# Shaping a minibinder for ornithine lipid N-methyltransferase

The target is ornithine lipid N-methyltransferase from Flavobacteriales, or possibly one domain of it. The site combines a largely hydrophobic stretch of strands and loops with nearby lysines and polar residues.

Target sequence: MRKMVKPIDFSKAKVIVELGPGNGIFTKGILERMSSDARLYSFELNETFYQHIKSELSDHRLTLLNETAEKIGEVLQADNIEKADYIVSSLPLTVIPTEVKTRILDNAKAHLAEDGAFIQFQYTLNAKKLLEERFDDVKIDFTAANIPPAFVYRCSN

Starting minibinder, 65 residues: QPYYPTPQYDEETGEVYVEIDEDKFEGPDPDTEEGREQDRAFMEELAAFLARVRFLRLLRRLRQQ

At the start, the binder's Val18, Ile20, Phe42 and Leu46 cover a patch formed by the target's Ile140, Phe142 and Phe151. Binder Phe25, Pro28, Pro30 and Asp39 meet the target segment from Thr124 to Lys128.

Every verdict on binding here comes from a prediction of the interface, so structures and outcomes alike are computed rather than measured. Each trial mutates the best design so far, called the parent.

## Trial 1: G27D, P28F, R52F

In terms of predicted binding, G27D with P28F and R52F is a step backward. In the parent, Pro28 rests against target Leu125 and Asn126, Gly27 grazes the target, and Arg52 makes no lasting contact. Glycine and proline both shape loops, so replacing them may distort this one, but the variant cannot be placed reliably enough to tell. The parent stays.

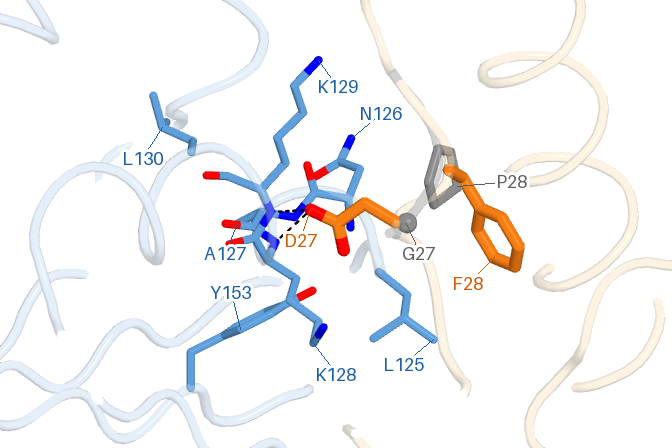
G27D and P28F near target Leu125, Asn126 and Lys128, with old side chains gray, new ones orange and target residues blue. Throughout, dashed lines are the polar contacts of just the one model drawn; some don't hold up in repeat predictions, and the text doesn't count them.

## Trial 2: P30L

Predicted binding goes down with P30L, so it is set aside. The parent's Pro30 sits in a loop against target Asn126. Leucine is bulkier and frees the backbone from proline's ring, but its position is uncertain, and the contacts do not explain the loss.

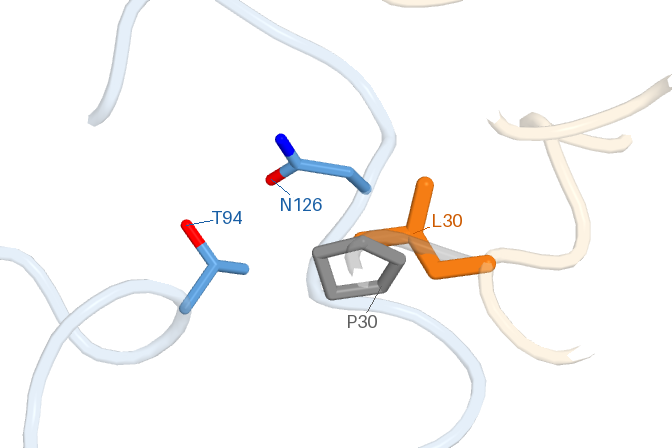
P30L beside target Thr94 and Asn126.

## Trial 3: Y4A, V16G, L50S

With Y4A, V16G and L50S, modelled binding comes out weaker than for the parent. There, Tyr4 brushes target Leu125, the strand residue Val16 meets target Ala144, and the helix residue Leu50 meets target Pro149. Each mutation removes nonpolar surface, a plausible cost, though no dependable arrangement emerges. None is kept.

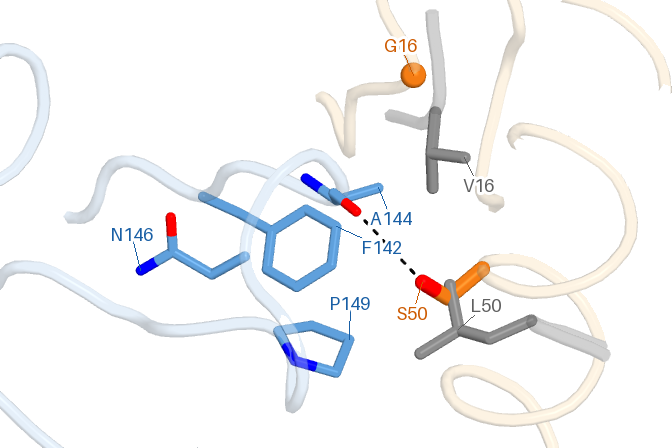
L50S and V16G near target Phe142, Ala144 and Pro149.

## Trial 4: E22R, E26D, P28V

The prediction for E22R, E26D and P28V is a worse binder, and the parent stands. Its Glu22 lies along target Lys139 and hydrogen bonds to the backbone of target Ile140, while Glu26 skims target Lys128 and Lys129. Arginine may be repelled by these lysines, and losing Pro28 may loosen the binder's loop, but the new contacts are unresolved.

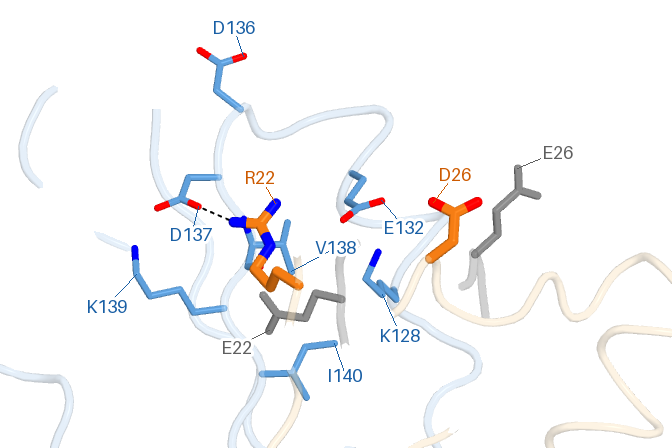
E22R and E26D near target Lys128, Lys139 and Ile140.

## Trial 5: F25Y, P28Y, D39Y

For F25Y, P28Y and D39Y, binding is expected to fall. The parent's Phe25 nestles against target Leu125 and Lys128, with Pro28 alongside, and its Asp39 meets target Thr124 and Asn126. The tyrosines could crowd this segment, although the variant's placement is too uncertain to show it. All are dropped.

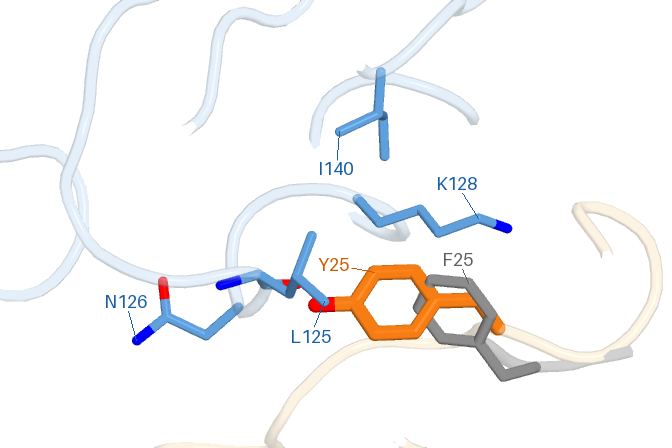
F25Y laid onto the parent's pose, with target Leu125, Lys128 and Ile140.

## Trial 6: V18R, I20A, D39L

The V18R, I20A, D39L variant is predicted to bind the target worse and is not kept. In the parent, Val18 touches target Phe142, and Ile20 touches target Ile140 and Phe151. Adding charge and removing bulk probably suit this greasy patch poorly, while binder Leu39 offers no polar group to its neighbours. No reliable complex is available to check either idea.

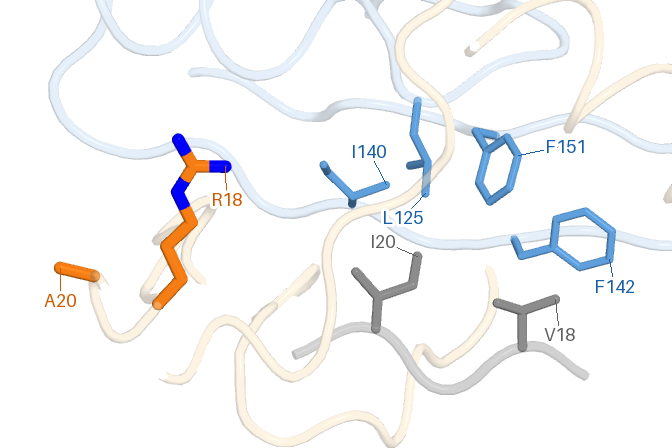
V18R and I20A laid onto the parent's pose, with target Ile140, Phe142 and Phe151.

## Trial 7: E22Y, G27P, D39E

In computed binding, E22Y with G27P and D39E is a setback, leaving the parent unchanged. It replaces the glutamate that bonds to target Ile140, stiffens the binder's loop and lengthens the acid facing target Thr124 and Asn126. Any of these could matter, and the new geometry is unclear.

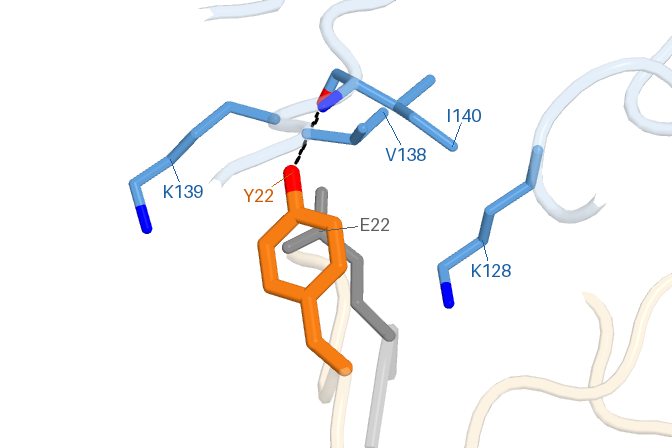
E22Y near target Lys128, Lys139 and Ile140.

## Trial 8: I20V, P28Q, P30H

Expected binding drops with I20V, P28Q and P30H, and the parent remains. Valine has less reach toward target Ile140 and Phe151, and both binder prolines beside target Asn126 are gone. Looser packing and a floppier loop are possible causes, but the prediction settles on no trustworthy fit.

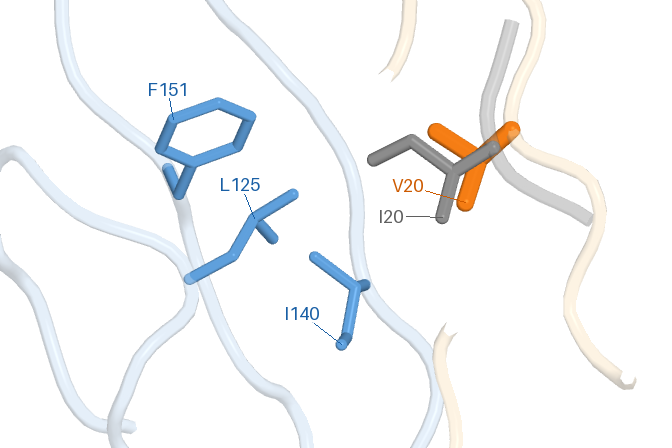
I20V laid onto the parent's pose, with target Leu125, Ile140 and Phe151.

## Trial 9: E22K, F25Y, E26M

With E22K, F25Y and E26M, predicted binding comes out weaker, so these are discarded too. The binder's loop loses acids and gains a positive charge near target Lys128, Lys129 and Lys139, while its ring beside target Leu125 acquires a hydroxyl. Charge mismatch is a reasonable guess, without a firm structure to support it.

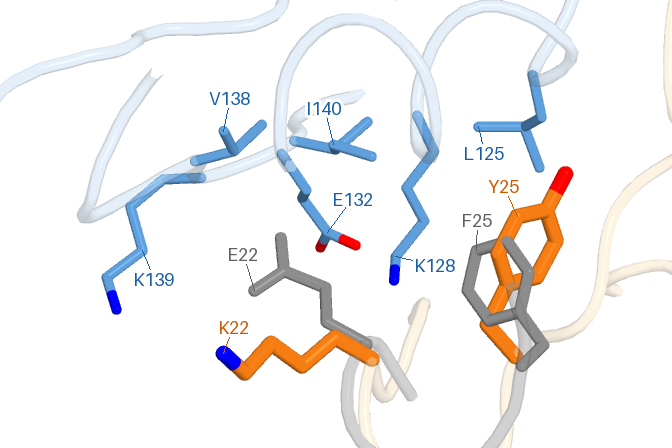
F25Y and E22K laid onto the parent's pose, with target Leu125, Lys128 and Lys139.

## Trial 10: V16A, V18I, M43L

The prediction for V16A, V18I and M43L is a better binder, which becomes the parent. Binder Ile18 keeps valine's contact with target Phe142 and also reaches Phe151. Binder Ala16 only brushes the target, and Leu43 meets target Thr124 as methionine did.

Elsewhere, binder Asp39 gains a hydrogen bond to target Thr124, and binder Leu46 picks up target Phe151. Fuller coverage of the aromatic patch may explain the gain, though no mutation is isolated.

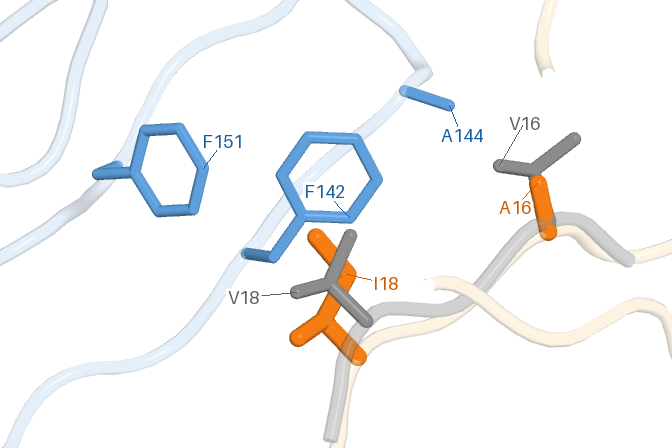
V18I and V16A with target Phe142, Ala144 and Phe151.

## Trial 11: E22D, P30L, L43M

For E22D, P30L and L43M, binding is expected to rise, and all are carried forward. Where this parent's Pro30 only grazes target Asn126, Leu30 settles against both Asn126 and Thr94. The restored Met43 still meets target Thr124. The shorter Asp22 keeps just its backbone hydrogen bond to target Lys128.

Binder Pro28 also loses target Leu125, and binder Asp39 loses target Thr124, so the contacts do not readily explain the gain. P30L alone fares worse in trial 2, so either its effect depends on context or the other mutations outweigh it.

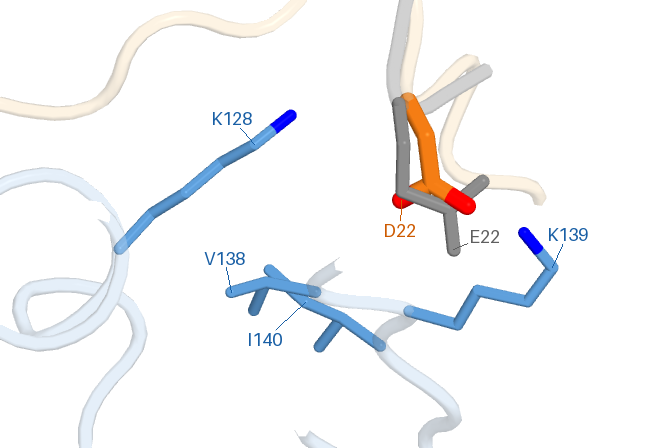
E22D near target Lys128, Lys139 and Ile140.

## Trial 12: I18M

The I18M variant is predicted to bind the target better and is the new parent. Both side chains reach from the binder's loop to target Phe142 and Phe151. This mutation stands alone, so it earns the credit. With the partners unchanged, one inference is that flexible, unbranched methionine fits the rings more closely, helped by sulfur's favorable interactions with aromatics.

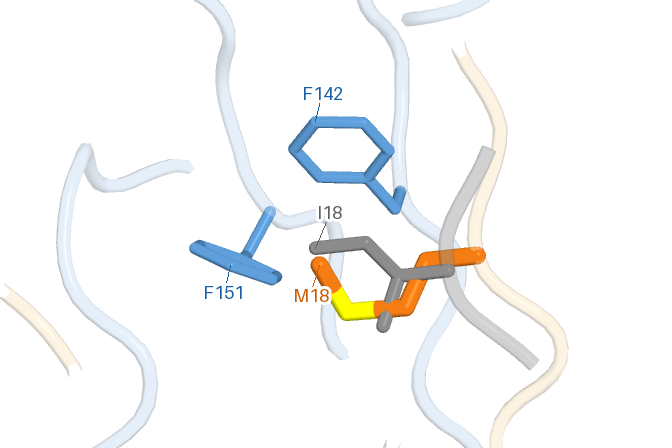
I18M with target Phe142 and Phe151.

## Trial 13: I20L, F42L, R57A

In terms of predicted binding, I20L with F42L and R57A is a large step backward, and the parent stays. Its Ile20 and Phe42 both press on target Phe151 and extend to target Ile140 and Leu125, respectively, while its Arg57 just reaches target Ala144. Leucine preserves hydrophobicity but shifts a branch at one position and removes a ring at the other. Shape may therefore matter here, although the variant cannot be positioned with confidence.

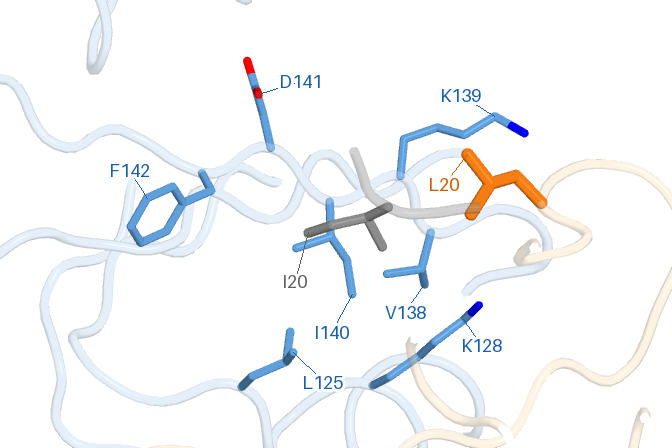
I20L laid onto the parent's pose, with target Leu125, Ile140 and Phe142.

## Trial 14: D22T, M43E, L50M

Modelled binding goes up with D22T, M43E and L50M, making this the parent. Binder Asp22, which by now is modelled against target Lys139 and bonded to the backbone of Ile140, gives way to a threonine that bonds to the backbone of target Val138. Thr22 also fits against target Lys128, Lys139 and Ile140, perhaps because it offers a methyl group beside its hydroxyl.

On the binder's helix, Met50 keeps target Pro149 and adds Ala144, Glu43 retains target Thr124, and Leu46 gains target Pro149. The benefit could come from either region.

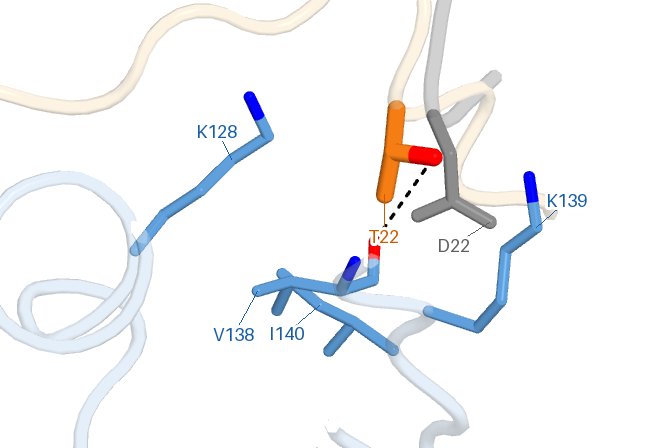
D22T with target Lys128, Val138, Lys139 and Ile140.

## Trial 15: M18I, T22Q, D39N

With M18I, T22Q and D39N, predicted binding comes out far weaker, and none is kept. Binder Ile18 still touches both target phenylalanines but undoes the favorable change of trial 12. Binder Gln22 bonds to the backbone of target Ile140 instead of Val138 and packs less broadly. Binder Asn39 stays beside target Asn126 without aspartate's hydrogen bond.

The binder's Glu43 also loses target Thr124, and its Leu46 loses target Phe142 and Pro149, suggesting that the helix sits less snugly.

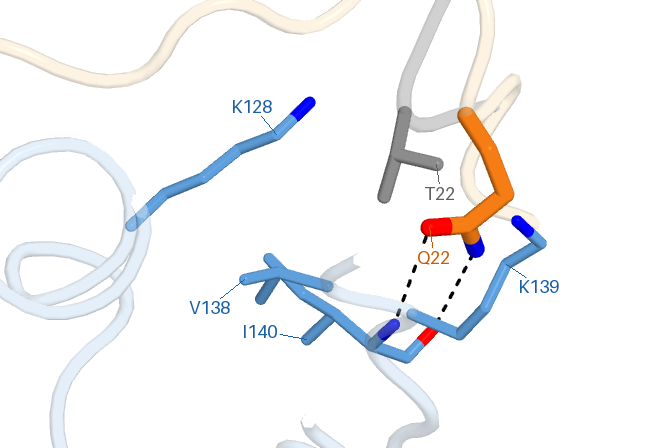
T22Q with target Lys128, Val138, Lys139 and Ile140.

## Trial 16: Y4R, I20V, E26N

The prediction for Y4R, I20V and E26N is a much worse binder, so the parent holds. Binder Val20 keeps target Ile140 but no longer reaches Phe151. Binder Arg4 lacks tyrosine's light touch on target Leu125, neighbouring Pro5 loses that residue too, and binder Asn26 skims only target Lys128. Gaps in the hydrophobic packing are a likely cause, though the mutations cannot be separated.

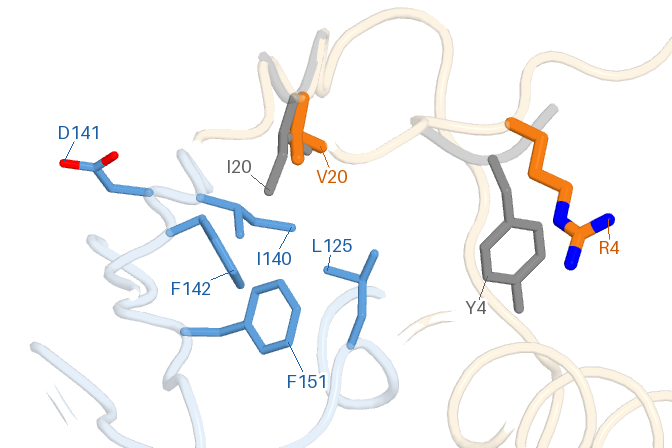
I20V and Y4R with target Leu125, Ile140 and Phe151.

## The best design and what the target wants

The design from trial 14 ranks highest, with far better predicted binding than the start and a confidently modelled interface. It carries V16A, V18M, E22T, P30L, M43E and L50M.

Final sequence: QPYYPTPQYDEETGEAYMEIDTDKFEGPDLDTEEGREQDRAFEEELAAFMARVRFLRLLRRLRQQ

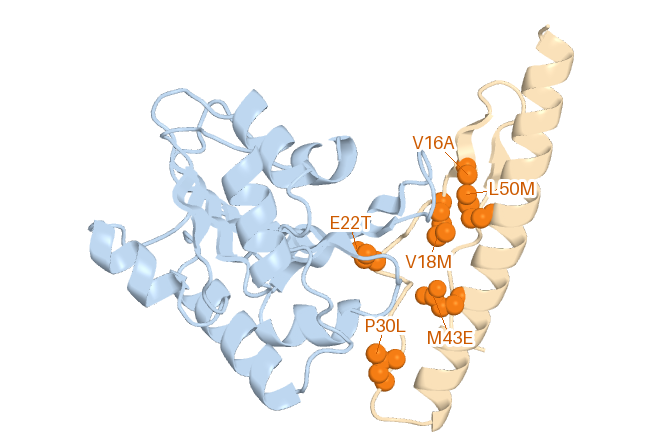
The whole final complex, with the target pale blue, the binder pale orange and side chains that differ from the start as orange spheres.

The predictions favor close hydrophobic coverage of target Leu125, Ile140, Phe142 and Phe151, supplied by binder Met18, Ile20, Phe25, Phe42 and Leu46. Methionine over isoleucine at position 18 is the only gain shown in isolation. Binder Met50 extends this coverage to target Ala144 and Pro149.

Around that core, the favored design has a small hydrogen-bonding threonine at position 22 beside the target's strand, and an aspartate at 39 bonded to target Asn126. Binder position 43 appears tolerant, since methionine, leucine and glutamate can all meet target Thr124. Leucine at position 30 has support only in combination.

The predictions discourage shrinking or reshaping binder Ile20, replacing Phe25, Pro28, Asp39 or Phe42, and putting positive charge at position 22 near the target's lysines. Each of these cautions comes from mutations made in groups, so they mark places to be careful without showing what each substitution costs alone.